# Nanobody variants against bile acid 7-dehydroxylase 1/3

The target was bile acid 7-dehydroxylase 1/3 from Eubacteriales.

Target sequence: MTKSLARELGRSGIRVNAVAPGVTRTDMVAALPAEIVERISAPIPLGRIGEPEEVANVFLFLASDLSSYVTGTVISVDGAAQT

Starting nanobody, numbered sequentially rather than by an antibody scheme: QVQLVETGGGLVQAGGSLRLSCAASGRTFGINFMAWFRQAPGTEREFVALITRRGTPFYADSVKGRFVISRDNDKNMAYLQMNSLKSEDTAIYYCGALRFRYDSSGRPSDLPDYWGQGTQVTVSS

This is the structural model for those sequences.
Amino acid sequence: MTKSLARELGRSGIRVNAVAPGVTRTDMVAALPAEIVERISAPIPLGRIGEPEEVANVFLFLASDLSSYVTGTVISVDGAAQT
Amino acid sequence: QVQLVETGGGLVQAGGSLRLSCAASGRTFGINFMAWFRQAPGTEREFVALITRRGTPFYADSVKGRFVISRDNDKNMAYLQMNSLKSEDTAIYYCGALRFRYDSSGRPSDLPDYWGQGTQVTVSS
């Protein structure tokens, strides 16, 4: 989906990307007991859940001119969890 | 967006059983964790159980051994089998869901954290 749309819209100067976050400290995750959070973090190679700011920083990068040649990609922000 | 609807609540005698269902609809691809929380009058919402997309369950100590969480990914359903119910289990039970995919227009406030409206479980002695 992302790559196909990026190819169609690229001639119009429109970039199309997506972000695939991993386990992130949302309101639901924040309501979990700390020991449950530790257990769901165990299979994450970076050893922790992500923060919303860490995901937001990738969105900011993709929205800015720093990524002006980036289109058609999905960026995983998941601590290499692949869950 | 995702909508969550809980069913299966009701009145039951202590020692009895109920099975709650949570149906997810809308843009449901990428749902990972599904969870149950509960809230009794005058208390804060508390964690009950969580299940990962791969089916790994986690439980609060207060329900471990009595409750079983499960899910059907093809139907976007989560279930909570509640056995050996106690009066302390009386509460409104809420289903929650966490997704893992955003488009490039997502903002921190757009992180997918979805809650149902709740279903009442009342355990009489």

All structures and binding outcomes here are computed predictions about the interface, and none was tested by experiment.

1. The first variant made Phe33Gln + Phe58Tyr + Leu111Ile, one edit in each CDR. The starting nanobody, which served as the template, had no reliable position on the target, so the old residues had no assignable contacts. Computed binding went down. The variant could not be placed with confidence either, leaving the drop unexplained.

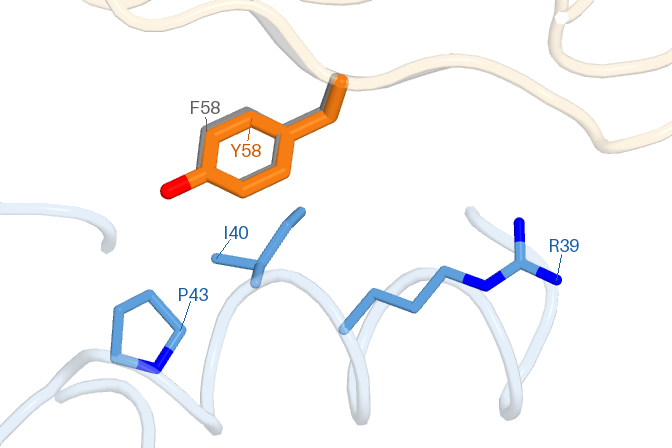
Phe58Tyr is shown with the old binder laid onto the new pose, the old side chain in gray, the new one in orange, and target Arg39, Ile40 and Pro43 in blue. Throughout, dashed lines are the polar contacts of just the one model drawn; the text follows the consensus of the predictions, so the two can differ.

2. Phe33Gln was then tried alone, replacing a CDR1 aromatic ring of unknown contacts with a polar amide. The edit was predicted to be deleterious. The binding mode remained uncertain, so this showed only that glutamine did not help in the starting background.

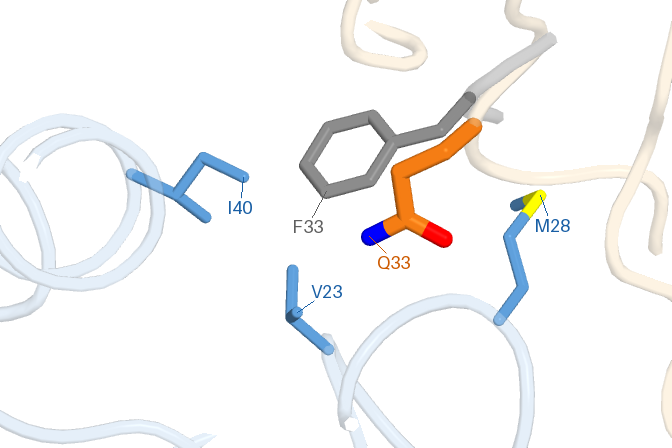
Phe33Gln is shown with target Val23, Met28 and Ile40.

3. Phe33Gln + Asp110Glu + Leu111Ile combined the same CDR1 edit with two conservative changes in CDR3, again at positions without known partners. The set was predicted to be harmful, and no dependable pose emerged to suggest why.

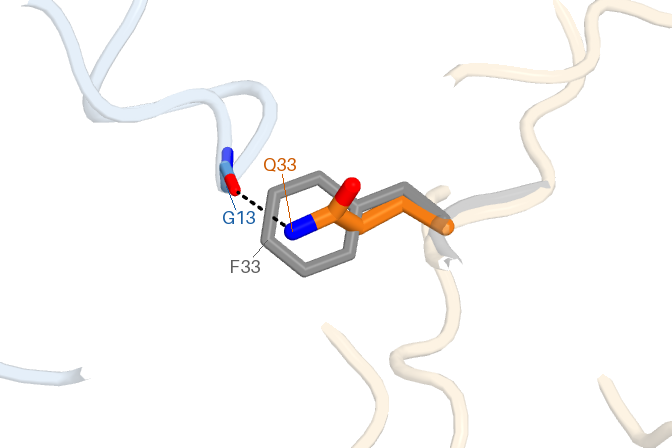
Phe33Gln is shown near target Gly13, with the old binder laid onto the new pose.

4. Leu50Phe + Gly106Leu added hydrophobic bulk to CDR2 and CDR3, where neither old residue could be located relative to the target. Computed binding fell. The larger side chains did not settle the nanobody on a site.

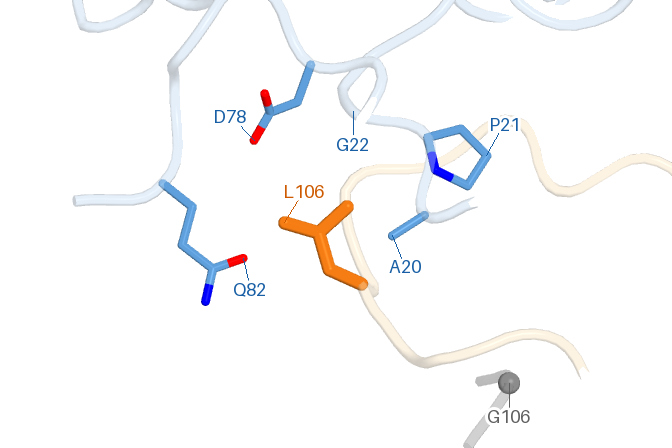
Gly106Leu is shown with target Ala20, Pro21, Gly22, Asp78 and Gln82, with the old binder laid onto the new pose.

5. Phe58Glu + Ala97Tyr put an acid in CDR2 and a large ring at the base of CDR3, replacing residues whose contacts were also undefined. The pair was predicted to be deleterious. With no trustworthy complex to inspect, the cause stayed open, and the starting sequence remained the template.

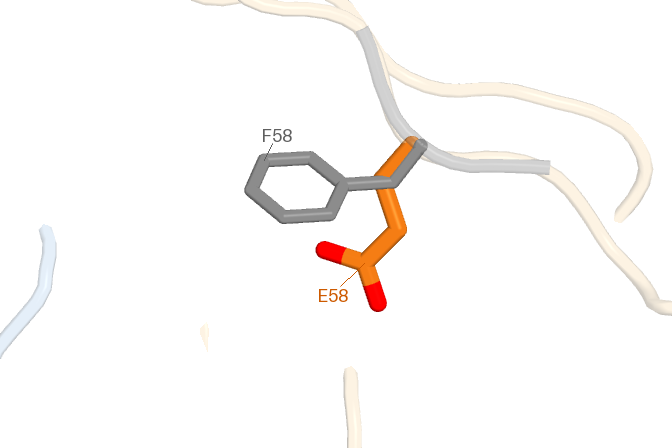
Phe58Glu is shown with the old binder laid onto the new pose and no target residue close enough to draw.

6. Phe58Tyr + Arg101Tyr + Pro108Leu added a hydroxyl in CDR2 and removed a charge and a proline from CDR3. None of the old residues had established partners. Computed binding went up, and the variant became the template. The nanobody now had a credible pose, with its Tyr58 against the target's helical residues Ile36, Arg39 and Ile40. Binder Tyr101 lay on target Ala20 and Val74, and binder Leu108 on target Ala56. The new side chains plausibly suited these largely nonpolar patches, although no single edit could be credited.

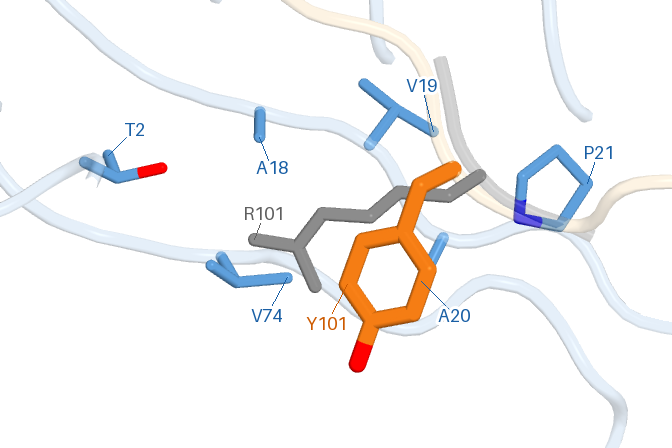
Arg101Tyr is shown with target residues including Ala18, Val19, Ala20, Pro21 and Val74.

7. Next came Phe33Gln + Leu111Ile + Pro112Ser. In the template, Phe33 grazed target Met28, Leu111 rested on target Pro52 and Val55, and Pro112 in CDR3 had no lasting contact. Computed binding rose sharply, and all three edits were carried forward. The pose shifted, with binder Gln33 lying against target Val23 and Val29 and hydrogen bonding to the backbone of target Thr24. Binder Ile111 only brushed target Pro52, and Ser112 found no steady partner. Elsewhere, binder Asn32 gained hydrogen bonds to the target's Gly22 backbone and Thr24, and binder Thr52 reached target Val23, while some packing was lost, including that of Tyr101 on target Val74. An amide can satisfy a loop's backbone groups as a phenyl ring cannot, which may have favored the new pose. Since Phe33Gln had been unfavorable in the starting background, any benefit apparently depended on the other changes.

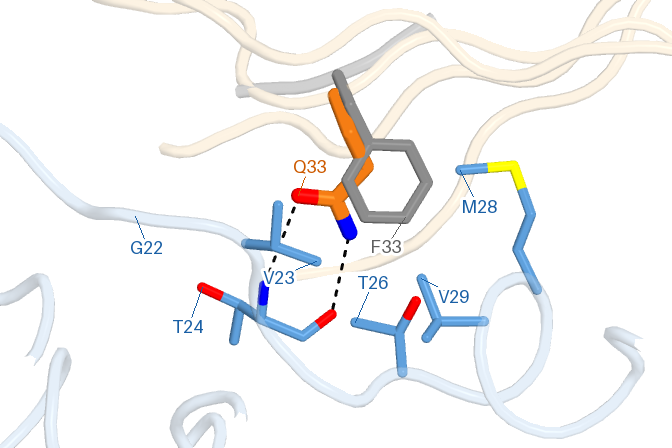
Phe33Gln is shown with target Gly22, Val23, Thr24, Thr26, Met28 and Val29, with the old binder laid onto the new pose.

8. Ala35Tyr + Tyr102Gly + Gly106Asp altered one CDR1 and two CDR3 positions. Binder Ala35 had lightly touched target Met28, Tyr102 had leaned on target Phe59, and Gly106 had no regular partner. The combination was predicted to be very harmful. The new Tyr35 pressed against target Met28 and Val29, whereas Gly102 and Asp106 only skimmed target Phe59 and Ala63, respectively. Binder Asn32 and Gln33 lost their hydrogen bonds to target Gly22 and Thr24, though Asn32 found the backbone of target Pro21 instead. The bulky tyrosine may have pushed CDR1 out of register, and removing the ring at position 102 probably added to the cost.

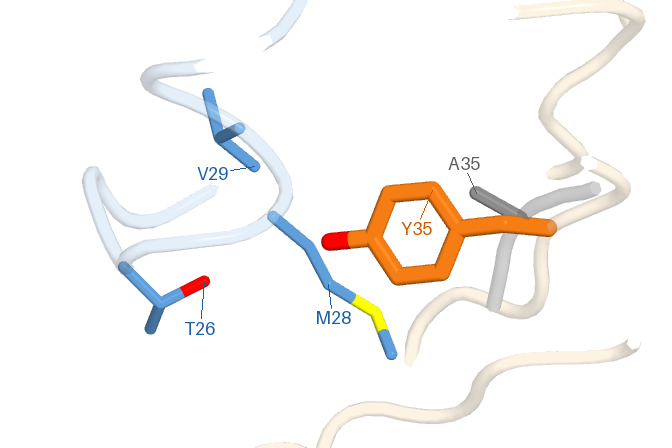
Ala35Tyr is shown with target Thr26, Met28 and Val29.

9. Asn32Asp + Tyr58Phe changed the CDR1 amide that bonded to target Gly22 and Thr24, and the CDR2 ring that lay on target Arg39 and Ile40. Computed binding dropped steeply. Binder Asp32 sat against target Pro21 without those hydrogen bonds, and Phe58 now contacted target Val23, Ile40 and Pro43. Binder Gln33 also lost its packing on target Val23 and Val29. A negative charge beside the target loop may have been costly, or the missing hydroxyl may have let the ring move away from target Arg39. The variant did not separate these possibilities.

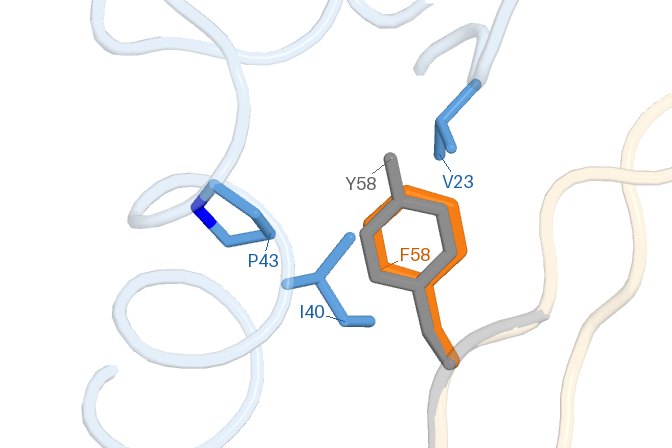
Tyr58Phe is shown with target Val23, Ile40 and Pro43, with the old binder laid onto the new pose.

10. Ser109Ile replaced a CDR3 serine that made no sustained contact with the target. It was predicted to be beneficial and joined the template. The isoleucine had no steady partner either, but binder Thr52 gained contact with target Thr83 and binder Phe100 with target Thr24. Meanwhile, binder Gln33 and Phe37 lost their packing on target Val29 and Met28, respectively. The effect was presumably indirect, perhaps because a branched side chain restricted the shape of CDR3.

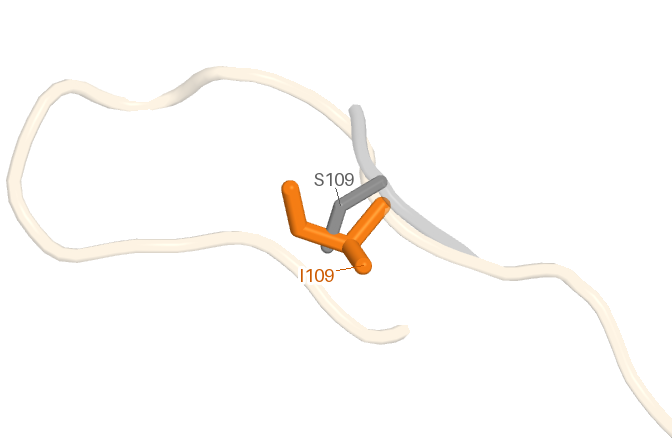
Ser109Ile is shown with no target residue close enough to draw.

11. Tyr58Gln + Leu108Tyr replaced the ring on target Arg39 and Ile40 and the CDR3 leucine on target Ala56 and Phe59. A large fall in computed binding followed. Binder Gln58 kept only target Ile40, and Tyr108 made no stable contact. Binder Ile109 and Ile111 picked up target Phe59 and Val55, but binder Thr52, Arg53 and Leu98 each lost packing. Glutamine probably covered the helix less well than a ring, and tyrosine may have fitted poorly in the leucine's place.

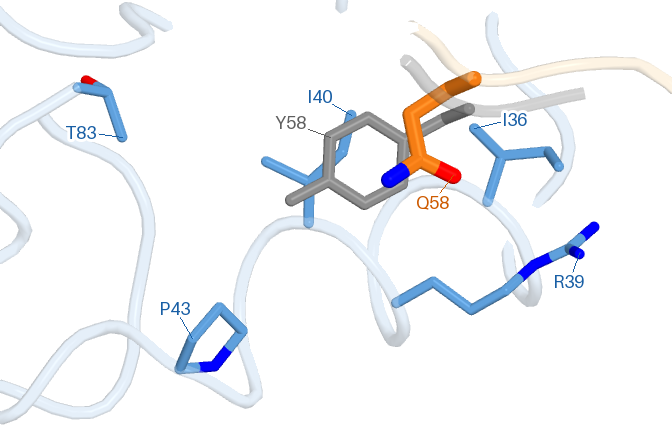
Tyr58Gln is shown with target Ile36, Arg39, Ile40, Pro43 and Thr83.

12. Leu108Met changed only the leucine that rested on target Ala56 and Phe59. Computed binding went down. Like tyrosine, methionine failed to hold that patch, and binder Leu98 again left target Thr24, although framework Phe37 regained target Met28. Hydrophobicity alone thus seemed insufficient at position 108, where leucine's compact, branched shape probably mattered.

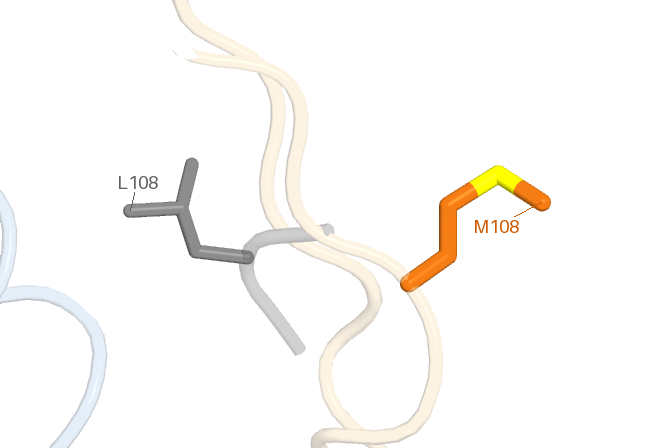
Leu108Met is shown with the old binder laid onto the new pose and no target residue within drawing range.

13. Gln33Phe + Arg53Ile + Arg99Gln spanned all three CDRs. Binder Gln33 had contacted target Val23 and bonded to the Thr24 backbone, Arg53 had contacted target Ala20 and bonded to the Pro21 backbone, and Arg99 had no persistent partner. The variant was predicted to be strongly deleterious. The nanobody adopted a different pose, with its Phe33 on target Ile36 and Ile40 and neither Ile53 nor Gln99 engaged. Both polar side chains that had held the target backbone were now nonpolar, which likely removed anchors for the earlier orientation.

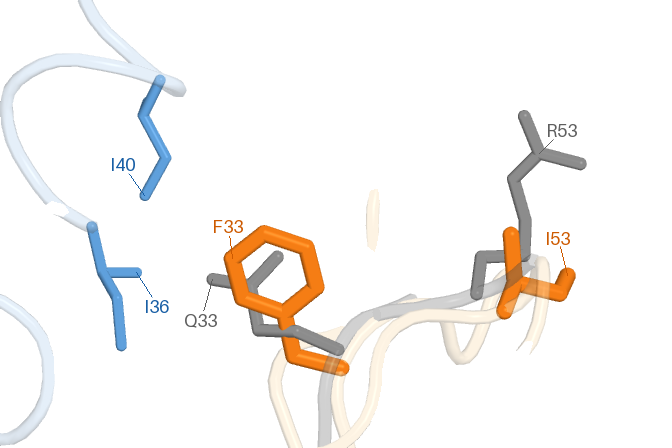
Gln33Phe + Arg53Ile is shown with target Ile36 and Ile40, with the old binder laid onto the new pose.

14. Arg99Gln + Asp110Glu removed a positive charge and lengthened an acid at two CDR3 positions lacking steady target contacts. The pair was predicted to be helpful and was kept in the template. Neither new residue engaged the target consistently, so the contacts did not explain the gain. The result did suggest that Arg99Gln had not been the main liability in the preceding variant.

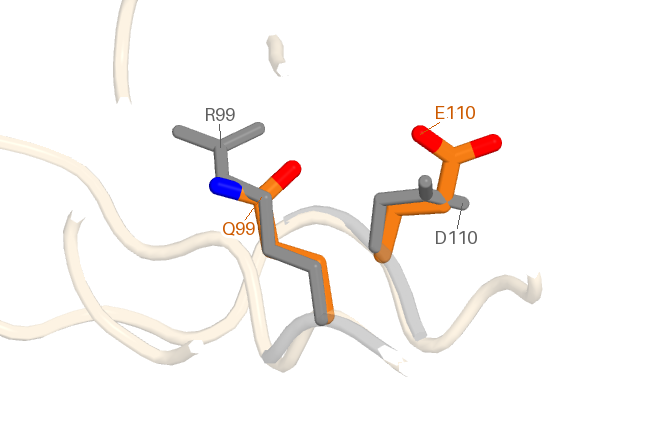
Arg99Gln + Asp110Glu is shown with no target residue near enough to draw.

15. In Leu50Lys + Tyr58Ile + Leu108Val, the old Leu50 had made glancing contact with target Leu32 and Ile40. Binder Tyr58 had covered target Arg39 and Ile40, and Leu108 had covered target Ala56 and Phe59. Computed binding went far down, and the nanobody could no longer be placed reliably. Putting a charge beside nonpolar residues while shrinking two packing side chains was a plausible cause, though their shares could not be resolved.

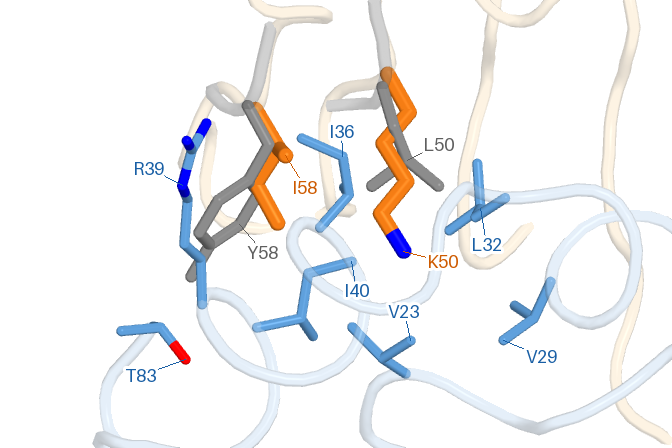
Tyr58Ile + Leu50Lys is shown with target residues including Leu32, Ile36, Arg39 and Ile40, with the variant laid onto the template's pose.

16. Asn32Val replaced the CDR1 amide that, in this template, hydrogen bonded to the backbone of target Gly22. The edit was predicted to be neutral, and the template kept its asparagine. Binder Val32 packed against target Pro21, and Leu50 settled onto target Ile40, which may have offset the lost bond. That bond therefore looked dispensable, pointing to the charge or to Tyr58Phe as the likelier problem in variant 9.

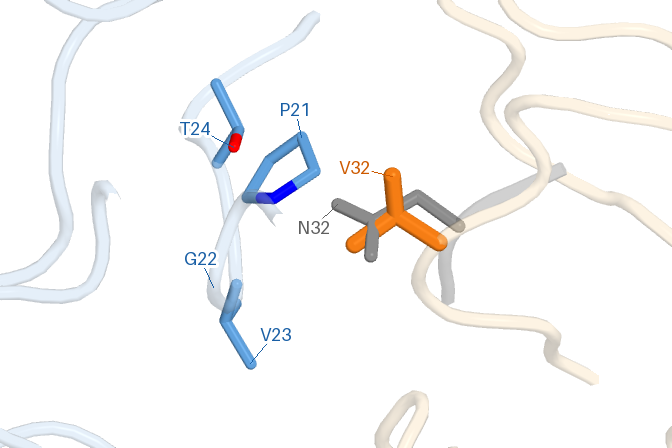
Asn32Val is shown with target Pro21, Gly22, Val23 and Thr24.

The best design was variant 14, whose computed binding was far above that of the start and whose interface was modelled with confidence. It carried Phe33Gln + Phe58Tyr + Arg99Gln + Arg101Tyr + Pro108Leu + Ser109Ile + Asp110Glu + Leu111Ile + Pro112Ser.

Final sequence: QVQLVETGGGLVQAGGSLRLSCAASGRTFGINQMAWFRQAPGTEREFVALITRRGTPYYADSVKGRFVISRDNDKNMAYLQMNSLKSEDTAIYYCGALQFYYDSSGRLIEISDYWGQGTQVTVSS

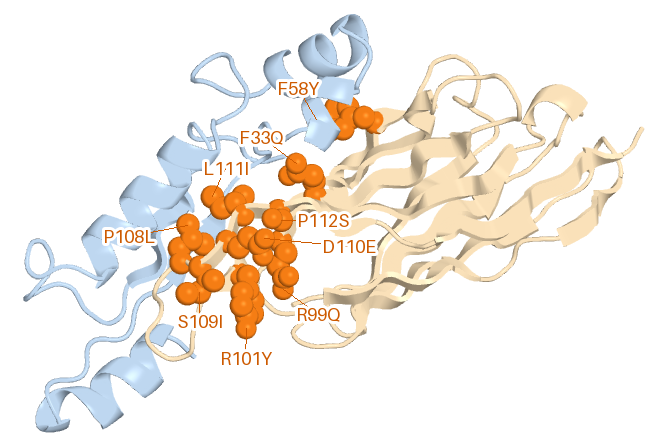
The whole final complex is shown with the target in pale blue, the binder in pale orange and the side chains that differ from the start as orange spheres.

The predictions favored a binder that hydrogen bonded to the target backbone from Pro21 to Thr24 and covered the nonpolar patches around it. Binder Gln33 and Arg53 supplied such bonds once the pose was established, as did Asn32, although valine served about equally there. For packing, the models preferred tyrosine at binder position 58 against target Arg39 and Ile40, and leucine at 108 against target Ala56 and Phe59, with the rings of binder Phe100 and Tyr102 also meeting that phenylalanine. Unedited residues extended the interface: binder Phe47 lay on target Leu32, Pro33 and Ile36, binder Asp113 bonded to target Thr26 and the backbone of Asp27 and Met28, and binder Trp115 rested on target Met28. CDR3 edits without direct contacts could also help, as Ser109Ile showed.

The predictions disfavored methionine at binder position 108. On the weaker evidence of combined edits, they also argued against tyrosine or valine there, an acid at 32, bulk at 35, lysine at 50, nonpolar replacements at 33 and 53 in the established pose, and giving up the tyrosine at 58 or 102.